Side-chain edits to a minibinder for a NUDIX domain protein

A methionine on a helix near the target's N terminus offers a nonpolar foothold in a site that also takes in a later helix and the C-terminal tail. The target is a NUDIX domain-containing protein from Desulfobacterales. Every structure and effect described here is computed, and none is measured.

Target sequence: MNAMAPFDVDFAREMIRTTAHPDSGGDHLKKASVFMLMRTPETDPTILAILKADNKGYPWANQVAFPGGHQDPVDPSSLSTAYRELEEETGILPDQVDLIGSLGHFQTIKSTEIEAFFGIWHGEEEEVVYDTSEIARIVMIPLGEVVKTHHEKAYSGRVPGWDELLYPVEDMAVWGATARIFHYFTELLLV

Starting design, a 65-residue minibinder: MSSFEEFMEELEEIKKMAKEDKEEVRKKLRKLFLRVVKDTSLSPDEKNILKKEMKDLFFEVIIEN

This is the structural model for those sequences.
Amino acid sequence: MNAMAPFDVDFAREMIRTTAHPDSGGDHLKKASVFMLMRTPETDPTILAILKADNKGYPWANQVAFPGGHQDPVDPSSLSTAYRELEEETGILPDQVDLIGSLGHFQTIKSTEIEAFFGIWHGEEEEVVYDTSEIARIVMIPLGEVVKTHHEKAYSGRVPGWDELLYPVEDMAVWGATARIFHYFTELLLV
Amino acid sequence: MSSFEEFMEELEEIKKMAKEDKEEVRKKLRKLFLRVVKDTSLSPDEKNILKKEMKDLFFEVIIEN
């Protein structure tokens, strides 16, 4: 039995609508967008993530991220960036996603600002089509694993430091800005 | 009684039912959480205390059991 199921999408929509999310740090930051997608909210709430290919002699191949990337000059908005990168990296189309809303802005150590969007994806993992020059593999993260770590590491009610905040996933880890987004999501929505 | 004390009393009532009906506890926690977030009289510190208490109860009752 999955204790995280069902994930209450109506509650999540209302919370996102009524919350003042983290503000942008300003125009000087390089802009990126990511899409945090949940599958099967009713039965097995699971977050879609990717392990990006890193062909530059990587020492941190176990880093996991949401689909996303930098804003392109042709993108009319940060949301457009999120949808474009999602399709490029996973083949997932906008009409397969119920957009819930923005989780706000998260700055990386390297002066990049990420706007994170949350939505429900209605597809199956087998439907993902990705470019192996960009993506090493798809990672499906059960929401219960995130919550378990969040509780065990005593992350509730505070913002852990960059070096402390880490969510193990399989033999990999979520850290950095991706971990900050998971932390915020958990603090905001998981009750 | 202050708004903070009123919310704490509601949370204590939810804690009392935790052994009996987990699904009802989840529903009540979500409603209370949303009311705390929307409340205009609580200080940021008071909201953080209440949110943490509700998060702890969620894990203790709903995830671990």

Binder helix 2 lies against the target's N-terminal region, around that methionine, Met15. Binder helix 3 meets target Val147, His151 and the stretch from Thr186 to Val191. Each variant is made from and compared with the current lead, initially the starting design. Edits always name binder residues.

1. Variant Phe59→Ile shows a large predicted loss in affinity. The phenylalanine, on helix 3, rests against target Val147 and His151, whereas the isoleucine variant cannot be placed reliably on the target. A shorter, branched side chain probably cannot cover the surface that the flat ring does.

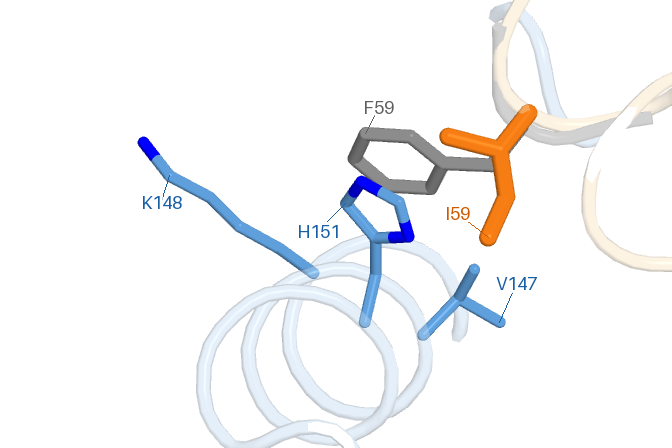
Phe59→Ile laid onto the lead's pose, with the old side chain gray, the new one orange, and target Val147, Lys148 and His151 blue. Here and below, any dashes link polar atoms that lie close in one sampled model; the discussion ignores those that don't recur across predictions.

2. The paired edits Arg26→Leu and Arg30→Ala are predicted to be strongly destabilizing for binding. On helix 2, Arg26 hydrogen-bonds to the backbone of target Ala3, Ala5 and Pro6, while Arg30 forms a salt bridge with target Asp8 and leans on Phe11. Neither new side chain can make polar bonds, and no dependable binding mode emerges. This variant alone cannot divide the blame.

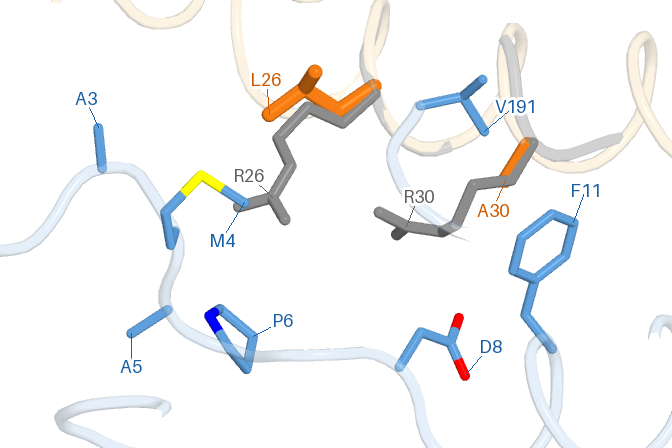
Arg26→Leu and Arg30→Ala laid onto the lead's pose, near target Ala3 to Pro6, Asp8 and Phe11.

3. For Phe59→His, computed affinity is far lower than the current lead's. The binder's position becomes uncertain, and with it the contact with target Val147 and His151. Histidine keeps a flat ring, but one that may be too small and polar for this patch.

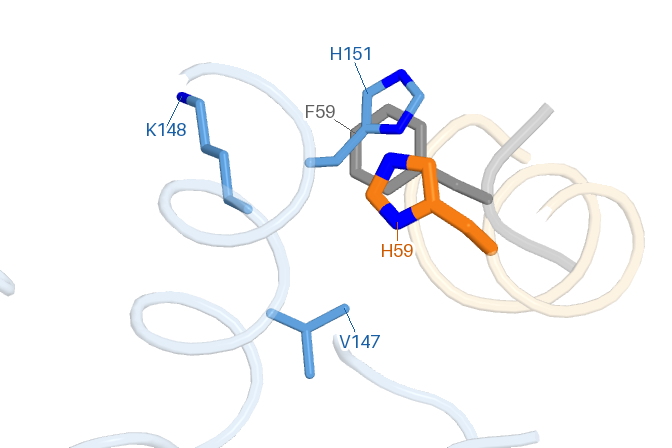
Phe59→His beside target Val147, Lys148 and His151.

4. If Phe59→Met were made, binding would be expected to suffer. The loss is milder than with isoleucine or histidine, though the complex again lacks a convincing arrangement. A flexible, nonpolar chain may partly replace the ring against target Val147 and His151.

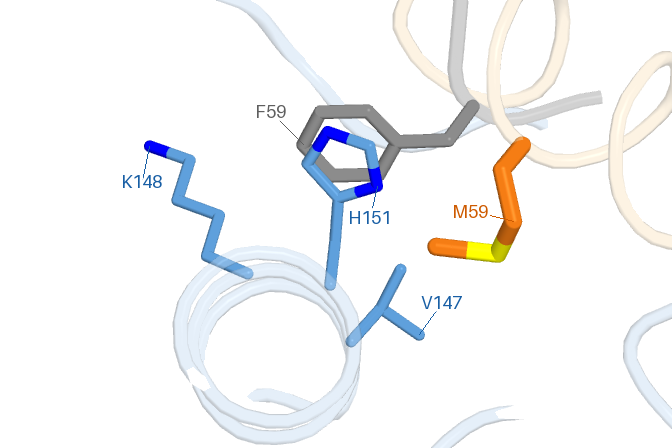
Phe59→Met beside target Val147, Lys148 and His151.

5. The modelled grip of the Val37→Met variant tightens. Both side chains reach from helix 2 to target Met15, but their neighbors adjust. Binder Phe33 trades target Val191 for Leu188 and Leu190, binder Leu29 meets target Leu190, and binder Lys55 loses a hydrogen bond to the target's Glu187 backbone. The longer methionine plausibly seats the helix better on this nonpolar surface. This variant becomes the current lead.

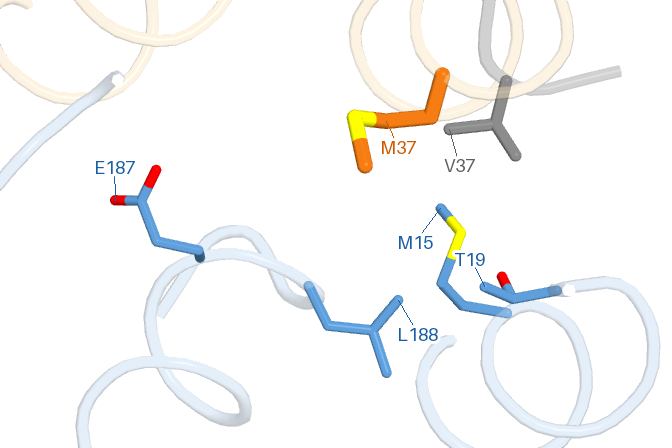
Val37→Met among target Met15, Thr19, Glu187 and Leu188.

6. Variant Phe59→Gln brings a large loss in predicted affinity. In the current lead, the ring touches target Lys148 as well as Val147 and His151. With glutamine there is no trustworthy placement, which suggests that a polar amide is a poor substitute for a broad hydrophobic face.

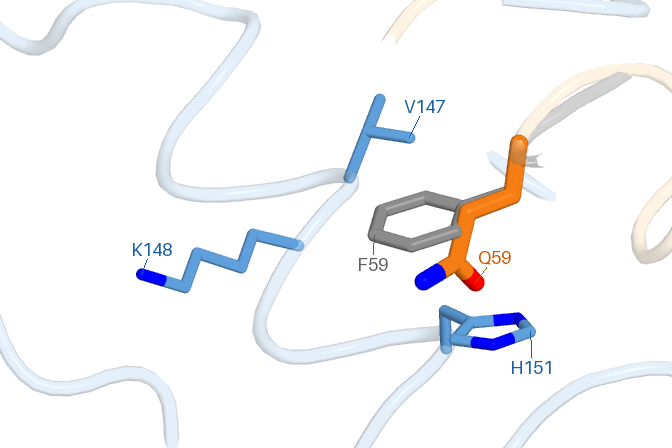
Phe59→Gln laid onto the lead's pose, beside target Val147, Lys148 and His151.

7. Together, Phe58→Leu and Phe59→Tyr are computed to be strongly destabilizing for binding. On helix 3, Phe58 spans target Met4, Leu190 and Val191, but leucine reaches only Val191. Tyrosine preserves the contacts with target Val147, Lys148 and His151. Binder Arg26 also loses its bonds to the target backbone, and binder Leu29 leaves target Leu190. Reduced coverage at position 58 is the likelier cause, although the edits are not separated.

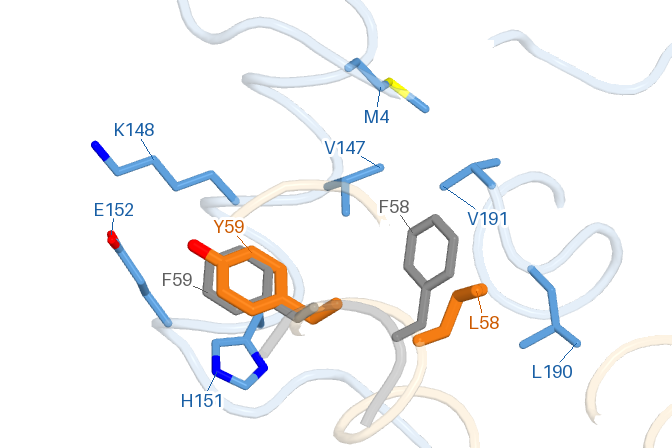
Phe58→Leu and Phe59→Tyr with target Met4, Val147, Lys148, His151, Leu190 and Val191.

8. For Arg26→Gly, predicted affinity is similar to the current lead's. Glycine gives up hydrogen bonds to the backbone of target Met4 and Ala5 and makes no lasting contact, while binder Phe33 gains target Phe11. Those bonds appear dispensable, which casts suspicion on the Arg30 edit in variant 2. The glycine is not carried forward.

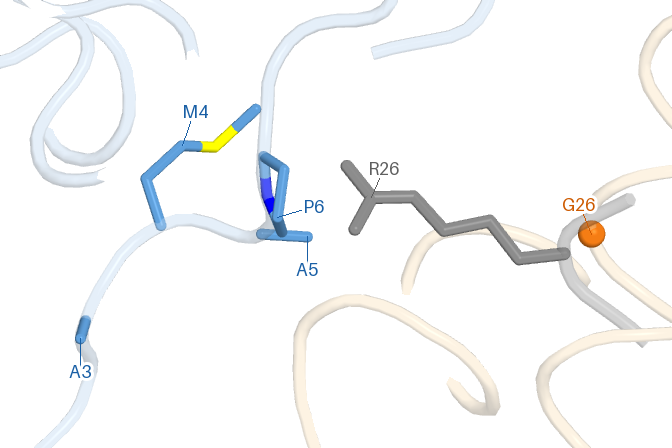
Arg26→Gly beside target Ala3, Met4, Ala5 and Pro6.

9. If Arg30→Asn were made, binding would be expected to weaken severely. Asparagine still touches target Phe11 and hydrogen-bonds to Asp8, but the salt bridge is gone, as are binder contacts with target Met4, Thr18 and Gly157 made by Arg26, Lys38 and Asn48. A short, neutral amide apparently cannot replace a long, positive side chain opposite the aspartate.

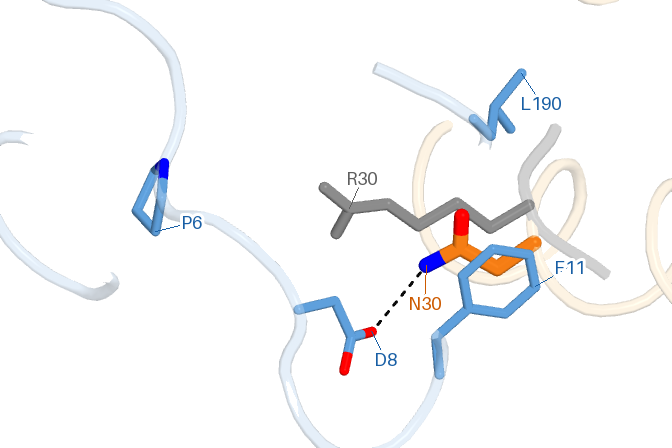
Arg30→Asn with target Pro6, Asp8, Phe11 and Leu190.

10. The modelled grip of the Phe33→Leu variant neither tightens nor loosens appreciably. This helix 2 position keeps target Met15 but exchanges Leu188, Leu189 and Leu190 for Val191, while binder Leu34 picks up target Phe11. Either hydrophobic side chain seems to serve, and the current lead retains phenylalanine.

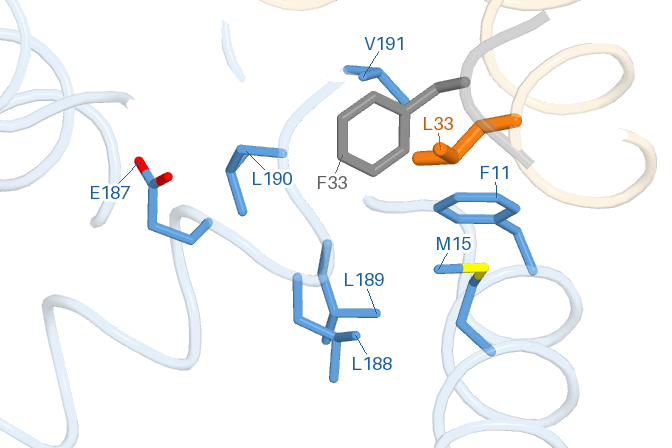
Phe33→Leu among target Phe11, Met15 and Glu187 to Val191.

11. Variant Phe58→Tyr shows a predicted gain in affinity. The ring stays on target Leu190 and Val191 and releases Met4. Elsewhere, binder Phe33 gains target Phe11, binder Lys51 gains target Glu187, and binder Lys55 shifts from that glutamate to target Thr186. No hydrogen bond to the target appears for the new hydroxyl, so the contacts do not fully explain the gain. This variant becomes the current lead.

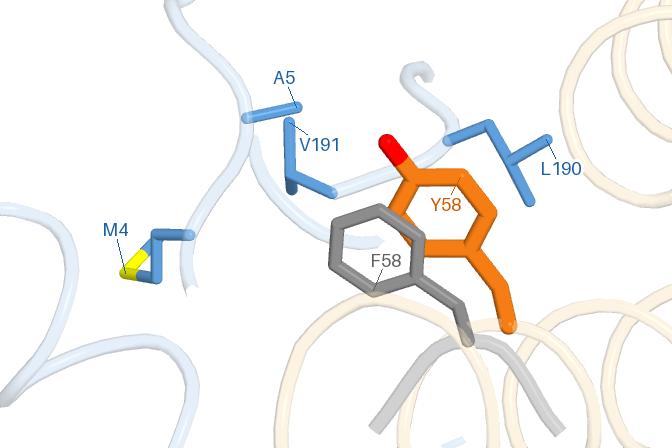
Phe58→Tyr with target Met4, Ala5, Leu190 and Val191.

12. The pair Leu34→Phe and Phe59→Tyr is predicted to be stabilizing for binding. On helix 2, Phe34 keeps leucine's contacts with target Glu14 and Met15 and adds Phe11, while Tyr59 retains target Val147, Lys148 and His151. Binder Lys38 swaps its salt bridge with target Glu14 for hydrogen bonds to Thr19 and the Thr18 backbone. Added aromatic packing may help, but neither edit can be credited alone. Tyrosine's acceptability here does support suspecting Leu58 in variant 7. Both edits enter the current lead.

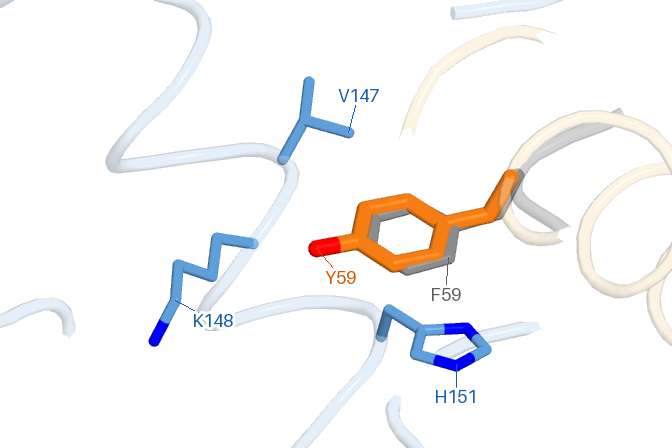
Phe59→Tyr beside target Val147, Lys148 and His151.

13. For Tyr59→Arg, computed affinity is far lower than the current lead's. The ring that lay on target Val147, Lys148 and His151 is removed, and the binder finds no well-defined position. Besides the lost packing, a positive charge near target Lys148 may be unfavorable.

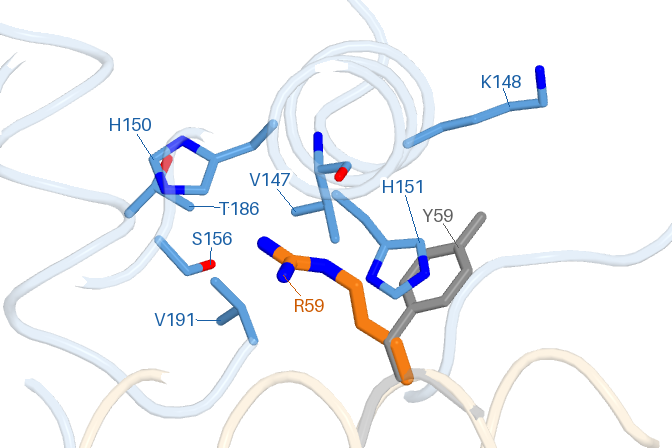
Tyr59→Arg laid onto the lead's pose, with target residues including Val147, Lys148, His150 and His151.

14. If Phe34→Arg and Lys38→Gly were made, binding would be expected to be badly compromised. The first puts a charge where a ring met target Phe11, Glu14 and Met15. The second removes hydrogen bonds to target Thr18 and Thr19, and glycine also tends to weaken helices. With no reliable model of the complex, either or both could be responsible.

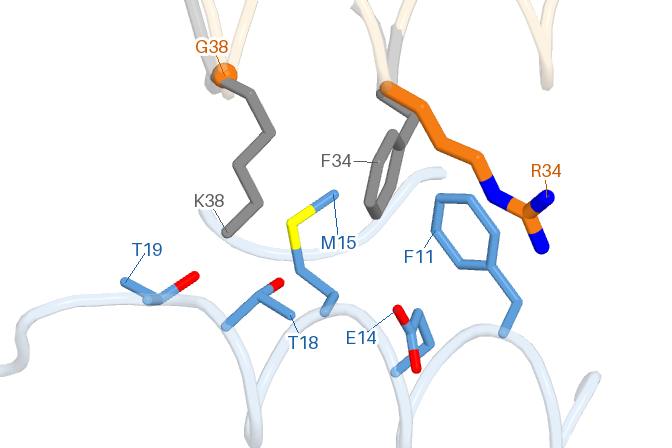
Phe34→Arg and Lys38→Gly laid onto the lead's pose, with target Phe11, Glu14, Met15, Thr18 and Thr19.

15. With Leu29→Ala and Ile63→Asn, the predicted grip loosens greatly. Leu29 on helix 2 only grazes target Leu190, and Ile63 on helix 3 just brushes target Val147 and Val191, yet the variant has no credible bound arrangement. Such light contacts do not explain the loss. One or both residues may instead support the binder's own fold.

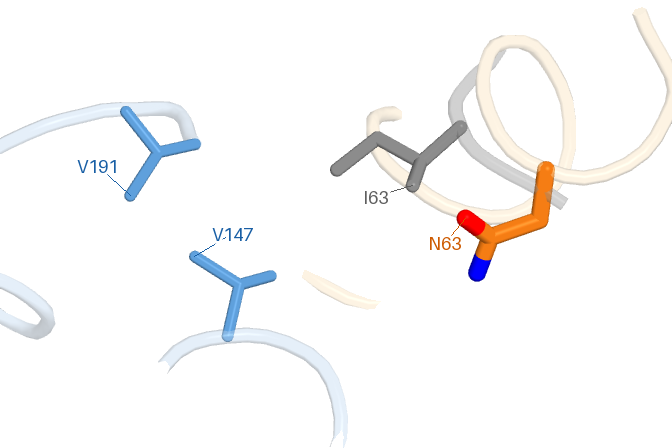
Ile63→Asn laid onto the lead's pose, near target Val147 and Val191.

The best design overall is variant 12, which carries Leu34→Phe, Val37→Met, Phe58→Tyr and Phe59→Tyr. It is predicted to bind far better than the starting design, and its interface is modelled with confidence.

Final sequence: MSSFEEFMEELEEIKKMAKEDKEEVRKKLRKLFFRVMKDTSLSPDEKNILKKEMKDLYYEVIIEN

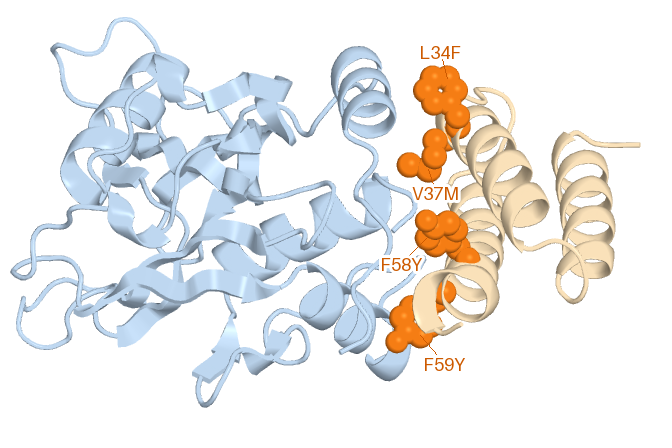
The final complex, with the target pale blue, the binder pale orange, and side chains that differ from the start as orange spheres.

On binder helix 2, the predictions favor large nonpolar side chains around target Met15: phenylalanine or leucine at 33, methionine at 37, and phenylalanine at 34, the last introduced only alongside Tyr59. Long, positive residues flank this cluster, with Arg30 pairing with target Asp8 and Lys38 bonding to target Thr18 and Thr19. Binder Arg26 appears optional.

On binder helix 3, they favor six-membered aromatic rings: tyrosine at 58 against target Leu190 and Val191, and phenylalanine or tyrosine at 59 against target Val147, Lys148 and His151. In the final model, binder Lys51 adds a salt bridge to target Glu187, and binder Lys55 bonds to the backbone of target Thr186 and Leu189. The predictions argue against aliphatic, histidine, amide or arginine side chains at 59 and a short, neutral residue at 30. On the weaker evidence of paired edits, they also discourage shrinking 58, charging 34 while stripping 38, and trimming the hydrophobic pair at 29 and 63.